# Mutating a nanobody against 14-3-3 protein epsilon

The target, 14-3-3 protein epsilon: MTEREDNVYKAKLAEQAERYDEMVEAMKAVAGMDVELTVEERNLLSVAYKNVIGARRASWRIISSIEQKEENKGGEEKLEMIRNYRIAVENELKDICSDILGLLDKHLIPTASSGE

The starting nanobody, numbered sequentially rather than by an antibody scheme: QVQLVESGGGLVQPGGSLRLSCAASGFSSAGYEIFAWGWFRQAPGQGLEAVAAILGEIGIEYYADSVKGRFTISRDNSKNTLYLQMNSLRAEDTAVYYCAAVLMSDDSEDKMTDYWGQGTLVTVSS

The predicted pose of the binder on its target:
Amino acid sequence: MTEREDNVYKAKLAEQAERYDEMVEAMKAVAGMDVELTVEERNLLSVAYKNVIGARRASWRIISSIEQKEENKGGEEKLEMIRNYRIAVENELKDICSDILGLLDKHLIPTASSGE
Amino acid sequence: QVQLVESGGGLVQPGGSLRLSCAASGFSSAGYEIFAWGWFRQAPGQGLEAVAAILGEIGIEYYADSVKGRFTISRDNSKNTLYLQMNSLRAEDTAVYYCAAVLMSDDSEDKMTDYWGQGTLVTVSS
């Protein structure tokens, strides 16, 4: 079994186990081989990123709600910790964004870029 | 259908400024949530380089190191338009600039999808 085939299988296992960060890492390894992705590989990559992004955005919404409630109560003691946690989640989203933007520059999902 | 149309490119001297616009249509009919909306560029003989993006709902701005402090990305939701304000332009900023959006669906059968404009040329030269 090739390294590529190993990583695709790891991604499928990670999906079944709901370990989406590991799923992303496996599919990033496949995408980094500088070869065109198959339909299956593109789907796995897309599912992986959708899940890790979704989880971080959900976390961000929860933390922002907690922050708003604490501001309304005037509880400044906890606000620094709440804000630092929100910023940490934001930084994770930035890192994921950087990953996706880097993958798009390899034309992973073709568009009509050469068309008209 | 989703369409992205860039404008605002042209010829400018080093140190000058340009403002690029990307008008979007069809986002609401696509039924998807925008994860990222941003700008890429391709210099002659080079690959694509991500320049700047706004991350969807939370509005966090991403910038490539090469443009930090010089370029500012912004969006106007009422006009469905993304902007790139480019200041202190240099010869190495010469490229075709593409607007792109990454959309995410809410269900497992729909995938992350990217849409691209046709590009607008920016030339920085004396």
């Amino acid at each position: 079994m090739t390294e590529r085939e190993d990583n695709v299988y790891k991604a499928k296992l990670a999906e079944q186990a709901e370990r989406y960060d590991e799923m992303v890492e496996a599919m990033k390894a496949v995408a980094g081989m500088d070869v065109e992705l198959t339909v299956e590989e593109r789907n796995l990559l897309s599912v992986a990123y959708k899940n890790v992004i979704g989880a971080r955005r959900a976390s961000w919404r929860i933390i922002s709600s907690i922050e708003q409630k604490e501001e309304n109560k005037g509880g400044e003691e906890k606000l620094e910790m709440i804000r630092n946690y929100r910023i940490a989640v934001e930084n994770e989203l930035k890192d994921i964004c950087s990953d996706i933007l880097g993958l798009l520059d390899k034309h992973l999902i073709p568009t009509a870029s050469s068309g008209e | 259908q989703v369409q992205l149309v860039e404008s605002g490119g042209g010829l400018v001297q080093p140190g000058g400024s340009l403002r690029l616009s990307c008008a979007a249509s069809g986002f609401s009919s696509a039924g998807y949530e925008i994860f990222a909306w941003g700008w890429f560029r391709q210099a002659p003989g080079q690959g694509l380089e991500a320049v700047a993006a706004i991350l969807g709902e939370i509005g966090i701005e991403y910038y490539a190191d090469s443009v930090k402090g010089r370029f500012t990305i912004s969006r106007d939701n009422s006009k469905n338009t993304l902007y790139l304000q480019m200041n202190s332009l240099r010869a190495e900023d010469t490229a075709v600039y593409y607007c792109a959006a990454v959309l995410m669906s809410d269900d497992s059968e729909d995938k992350m999808t990217d849409y691209w404009g046709q590009g607008t040329l920016v030339t920085v030269s004396s």

All structures and binding outcomes described here were predicted by computation, not measured.

## Step 1: D114R

All told, the D114R variant was predicted to bind more weakly than the starting design, which remained the baseline. In the binder's CDR3 loop, D114 had rested against target L104. Arginine hydrogen-bonded to that residue's backbone, formed a salt bridge with target D105 and reached target L108. However, contacts elsewhere disappeared, including binder F35 with target C97, and those losses may have outweighed the local gains.

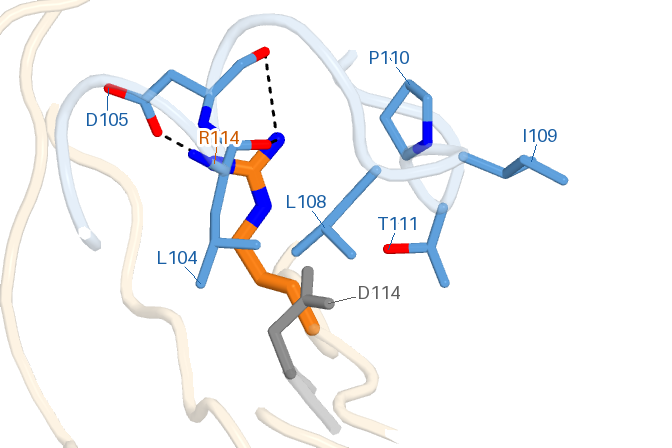
D114R, with the old side chain in gray, the new one in orange, and target residues including L104, D105 and L108 in blue. Throughout, dashed lines are the polar contacts of just the one model drawn; only those that persist from model to model count as bonds in the text.

## Step 2: A36V/M104I

A36V/M104I was expected to improve binding and became the baseline. In CDR1, the larger valine turned a glancing contact with target C97 into real packing. In CDR3, isoleucine lay against target R57, whereas methionine had met target K50 and I53. Binder V102 also gained contact with target L104. Better hydrophobic filling may have helped, but neither mutation was tested alone.

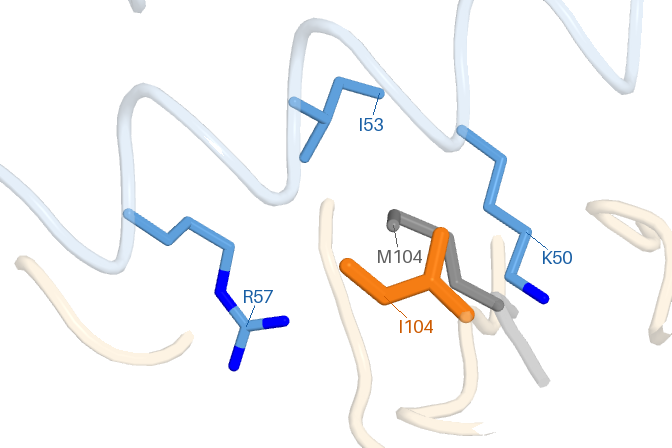
M104I with target K50, I53 and R57.

## Step 3: E33D/F35L/I58L/D114F

With E33D/F35L/I58L/D114F included, the binder was predicted to underperform the baseline. In CDR1, the shorter D33 kept a salt bridge to target R57 but lost R61, while L35 kept target I53 but lost I96. In CDR2, L58 traded target E90 and L93 for R57, and in CDR3, F114 traded target I109 and T111 for L108. The pose also shifted, making blame hard to assign, and the whole set was dropped.

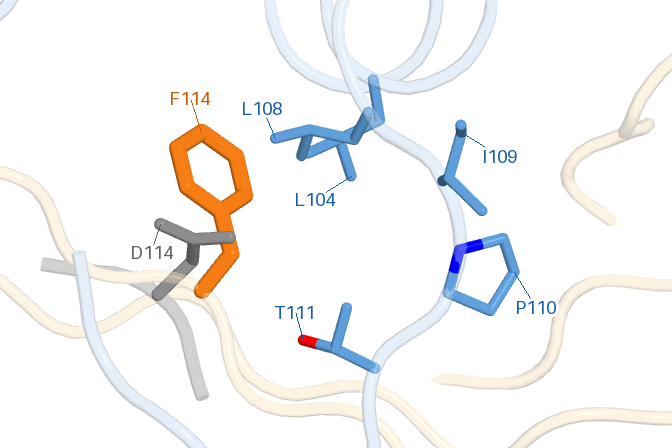
D114F with target L104, L108, I109 and T111.

## Step 4: I34N/I58L/S105G/D110P

Overall, the I34N/I58L/S105G/D110P variant bound more strongly in the model and became the baseline. Binder N34 hydrogen-bonded to target R57, where isoleucine had found no steady partner, and binder G105 made a backbone hydrogen bond to target S46. Binder L58 again lay against target R57 and W60, while binder P110 gave up a backbone hydrogen bond to target K50 and only grazed the surface.

The nanobody repositioned, bringing its V36 against target I100 and L101. The new hydrogen bonds and packing plausibly worked together. I58L had now appeared in both a losing and a winning set, so its own effect was unknown.

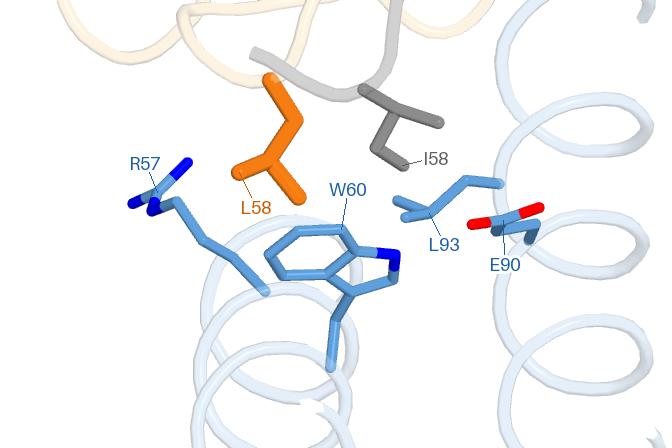
I58L with target R57, W60, E90 and L93.

## Step 5: D114F

D114F was expected to weaken binding and was not kept. The ring reached target R42 and L103 while retaining L104 and L108, but it lost target I109, and binder K111 lost its backbone hydrogen bond to target S46. Even among hydrophobic neighbors, a bulky side chain can apparently disturb more than it adds.

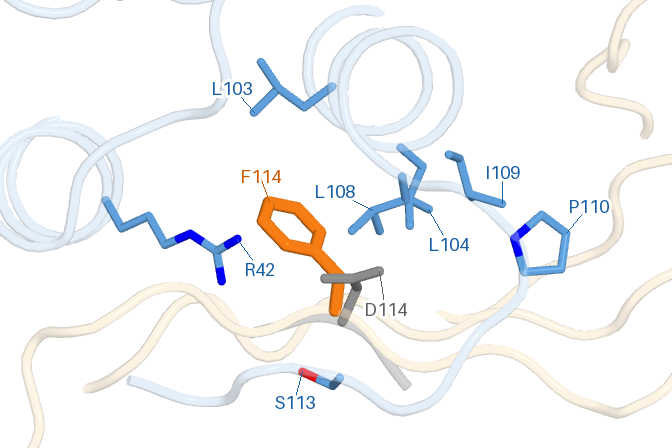
D114F with target R42, L103, L104, L108 and I109.

## Step 6: L58F/E109D

Carrying L58F/E109D, the binder fell far behind the baseline in predicted binding, and both mutations were discarded. Binder F58 added target L93 to its contacts with R57 and W60, while CDR3 position 109 had no steady partner before or after. Binder Y62 lost target C97, and binder K111 lost its bond to target S46. The ring may have displaced its neighbors, although its effect was not isolated.

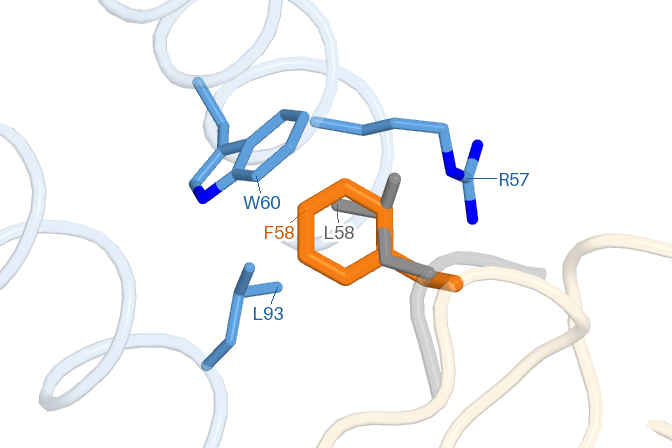
L58F with target R57, W60 and L93.

## Step 7: I60K

The I60K variant was predicted to bind far more weakly and was rejected. In CDR2, isoleucine had nestled against target E90, L93 and K94. Lysine formed a salt bridge with E90 but lost L93, and binder Y62 lost target C97. This patch seemed to reward nonpolar packing over charge pairing, a reminder that glutamate and lysine have hydrocarbon stems as well as charged tips.

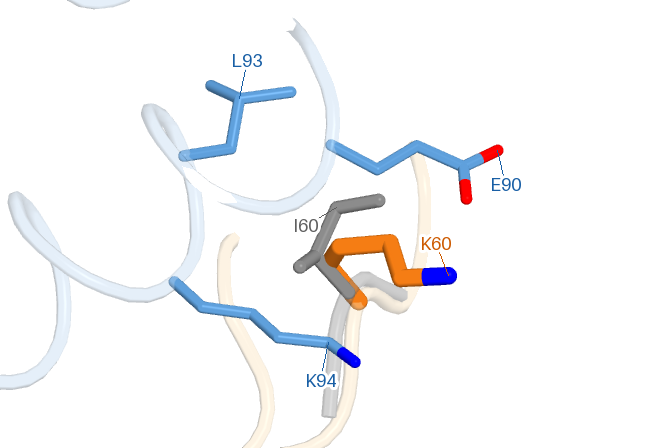
I60K with target E90, L93 and K94.

## Step 8: L58F/M112G

L58F/M112G was expected to weaken binding greatly, so the baseline stood. Binder L58 had touched target R57 and W60, and M112 in CDR3 had covered target L45, S46 and Y49. The variant could not be placed reliably, leaving no new contacts to interpret. Glycine removes the side chain and loosens the backbone, which could have cost the loop an anchor.

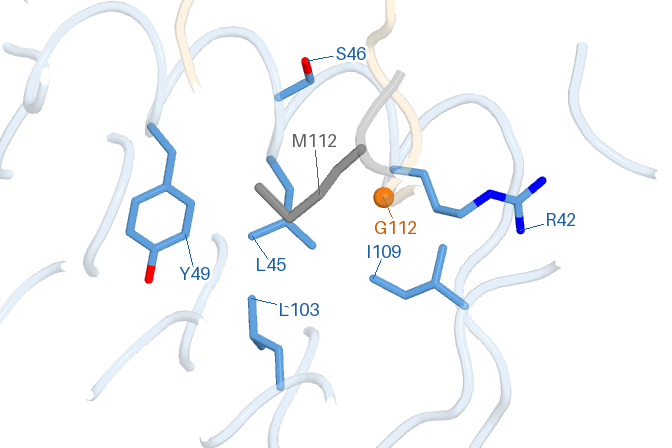
M112G, with the variant laid onto the earlier design's pose, near target L45, S46 and Y49.

## Step 9: N34M/L58Y/I104Y/M112W

With N34M/L58Y/I104Y/M112W, the binder was computed to trail the baseline badly, and the set was dropped. Binder Y58 gained a hydrogen bond to target R61, and binder W112 reached target I100. Against that, binder M34 lost the hydrogen bond to target R57, binder Y104 lost target S46, and binder V36 left target C97 and L101. The larger aromatic side chains may have prevented close seating.

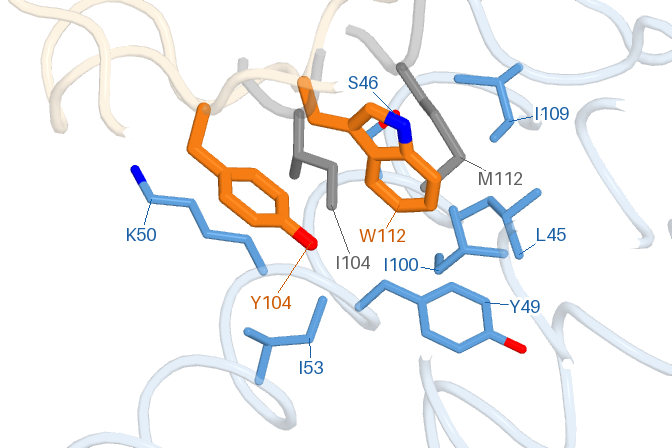
M112W and I104Y with target L45, S46, Y49, K50 and I100.

## Step 10: I60L

On balance, the I60L variant bound more weakly in the model and was set aside. Leucine kept target E90 and K94 but lost L93. The binder moved, its F35 gaining target I53, I96 and C97 while its E33 and N34 lost their hydrogen bonds to target R57. Because leucine and isoleucine differ only in branching, shape appeared to matter here as well as hydrophobicity.

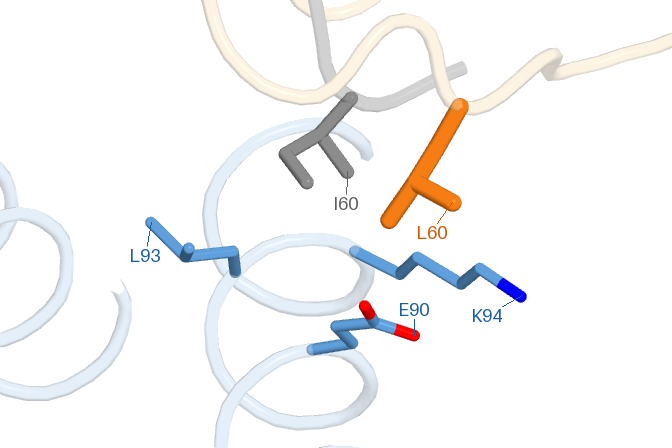
I60L with target E90, L93 and K94.

## Step 11: E33Y/I60P

E33Y/I60P was expected to weaken binding sharply and was not carried forward. Binder Y33 kept the backbone hydrogen bond to target R57 but could not form the salt bridge. Binder P60 lost target E90, and nearby binder L58 came away from target R57 and W60. Proline may have distorted CDR2, although the lost charge could also have contributed.

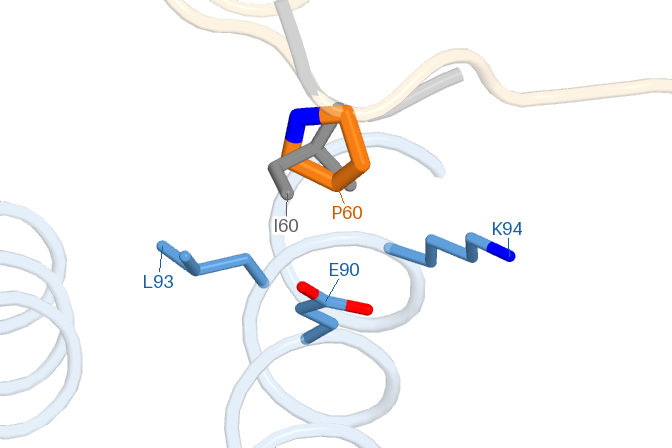
I60P with target E90, L93 and K94.

## Step 12: Y62F/P110T

With Y62F/P110T in place, the binder was predicted to fall short of the baseline, which was retained. In CDR2, Y62 had lain along target C97, S98 and L101; without its hydroxyl, the ring met K94 and C97. Binder T110 gained a backbone hydrogen bond to target K50, but binder E33 and N34 lost their hydrogen bonds to target R57. As in step 10, small changes seemed to spread across the interface.

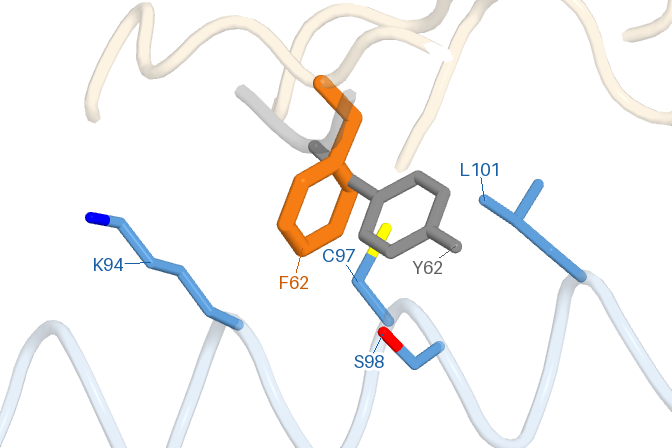
Y62F with target K94, C97, S98 and L101.

## Step 13: D107Q/M112L

All told, the D107Q/M112L variant was modelled as a weaker binder and was discarded. Neutral glutamine lost the salt bridge between binder D107 and target K50. Binder L112 stayed near target S46 and Y49, but exchanged L45 for K50 and I53. Either the missing charge or the altered CDR3 packing could have been responsible.

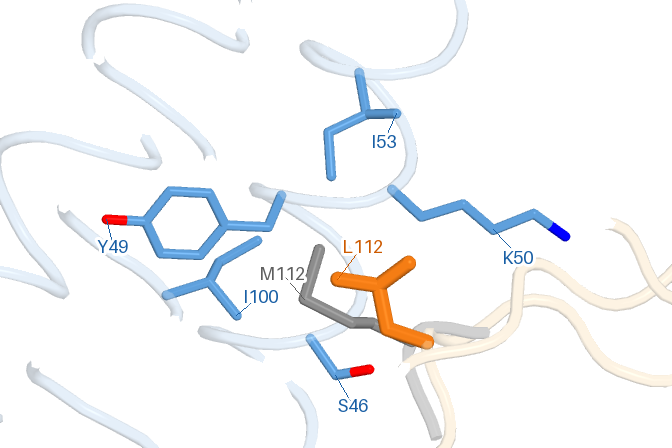
M112L, with the old binder laid onto the new pose, near target S46, Y49, K50 and I53.

## Step 14: L55F/V102L

L55F/V102L was expected to weaken binding, and neither mutation was kept. In CDR2, F55 added target I53, I96 and I100 to the existing L93 and C97 contacts, while binder L102 met target I100 and L104 just as valine had. Binder V36 lost target C97, hinting at crowding, but the contacts did not clearly explain the result.

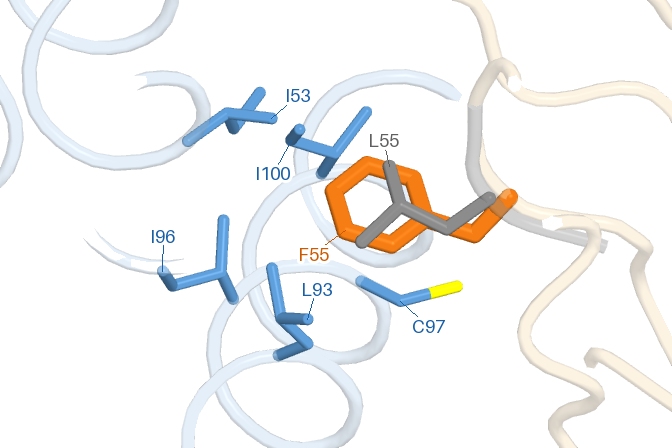
L55F with target I53, L93, I96, C97 and I100.

## Step 15: A53K/Y62Q/V102F/I104N

With A53K/Y62Q/V102F/I104N included, predicted binding fell far below the baseline, and the set was rejected. Binder A53, Y62 and V102 had together covered target C97, S98, I100, L101 and L104, while binder I104 had met target S46 and K50. No dependable arrangement emerged for the variant. Placing charged or polar groups against a largely hydrophobic surface was one plausible cause.

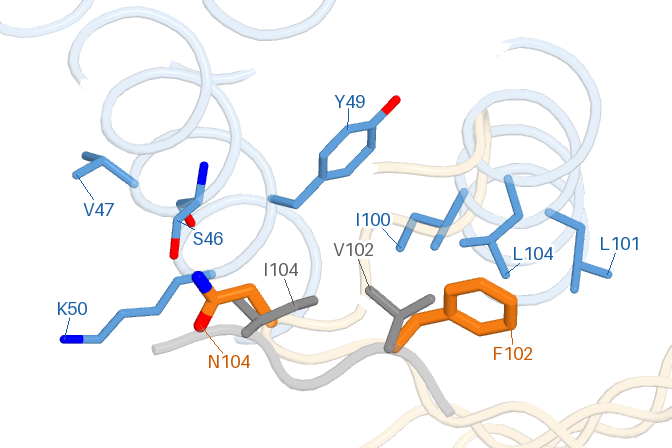
I104N and V102F, with the variant laid onto the earlier design's pose, near target S46, K50, I100 and L104.

## Step 16: S29F

The S29F variant was predicted to bind more strongly and became the baseline. This CDR1 position had no lasting target contact as either serine or phenylalanine, and binder E33 lost its backbone hydrogen bond to target R57. The contacts did not explain the gain; an effect on loop shape was only a possibility.

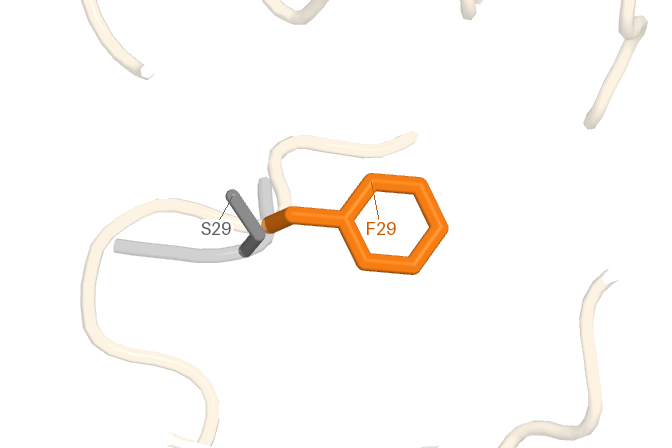
S29F, with no target residue close enough to be drawn.

## Step 17: M112N

M112N was expected to weaken binding severely and was dropped. In this baseline, methionine had spanned target L45, S46, Y49, I100 and I109, whereas asparagine held none of them steadily. Binder K111 also lost its bond to target S46. This single mutation gave the clearest evidence that the long, flexible, nonpolar side chain anchored CDR3.

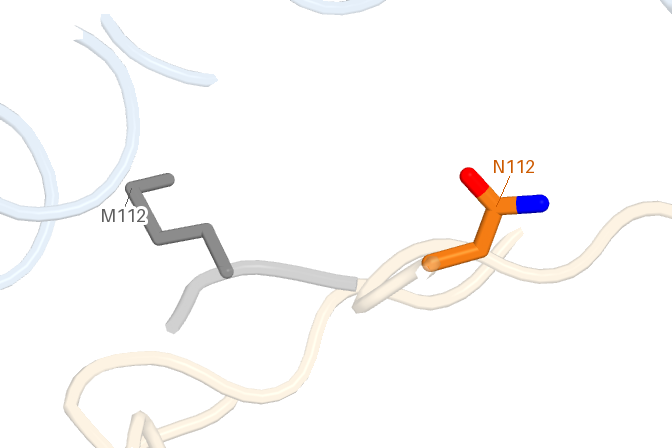
M112N, with the old binder laid onto the new pose and no target residue close enough to be drawn.

## Step 18: G31D/G56V/K111S/D114F

Carrying G31D/G56V/K111S/D114F, the binder was predicted to underperform the baseline by a wide margin, and the set was discarded. Binder positions 31 and 56 remained without steady partners, and binder S111 preserved the backbone hydrogen bond to target S46. Binder F114 exchanged target I109 for L108. These modest changes did not account for so large a drop, though replacing the glycines might have strained CDR1 or CDR2.

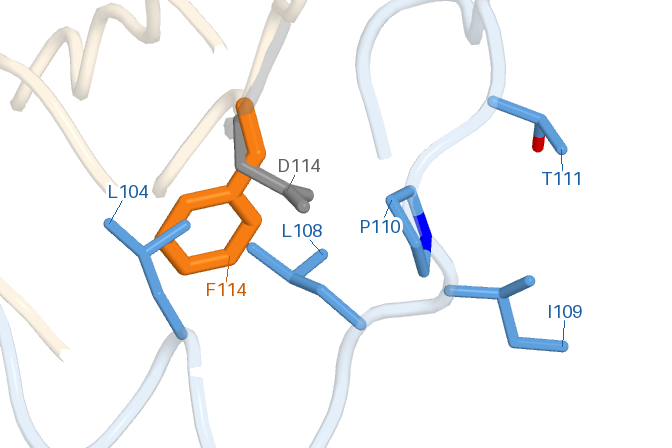
D114F with target L104, L108 and I109.

## The resulting design and the target's preferences

The best design came from step 16. It carried S29F/I34N/A36V/I58L/M104I/S105G/D110P and was predicted to bind far better than the start, with a confidently modelled interface.

Its sequence: QVQLVESGGGLVQPGGSLRLSCAASGFSFAGYENFVWGWFRQAPGQGLEAVAAILGELGIEYYADSVKGRFTISRDNSKNTLYLQMNSLRAEDTAVYYCAAVLIGDDSEPKMTDYWGQGTLVTVSS

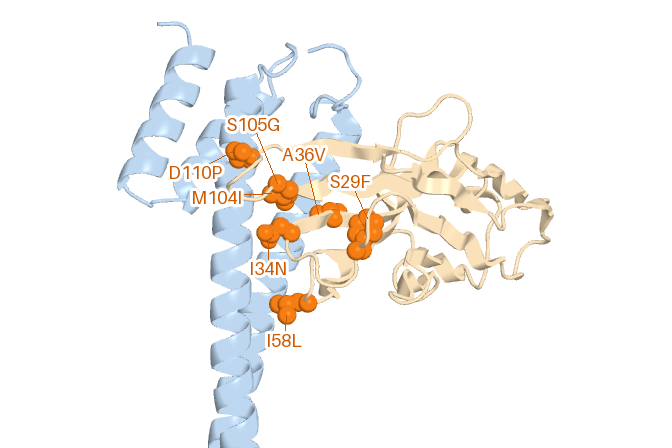
The whole final complex, with the target in pale blue, the binder in pale orange and side chains that differ from the start as orange spheres.

The predictions favored close hydrophobic coverage of target C97, I100, L101 and L104. The binder supplied it through compact V36, A50, A53, L55 and V102, supported by aromatic F40, Y62 and W116. Single mutations made the strongest case for binder I60, the only residue tried there that spanned target E90, L93 and K94, and for binder M112 against target L45, S46 and Y49.

Around that core, the favored design met target R57 with acidic E33 and polar N34, and target K50 with acidic D107, alongside aliphatic binder L58 and I104 respectively. Evidence for these came only from combined mutations. The predictions also preferred aspartate at binder position 114 and, for unclear reasons, phenylalanine at 29.

They disfavored arginine or phenylalanine at binder position 114, every replacement tried at 60 or 112, and every combination with an aromatic residue at 58. An extra salt bridge or a larger ring generally did not help predicted binding when existing packing or hydrogen bonds were lost along the way.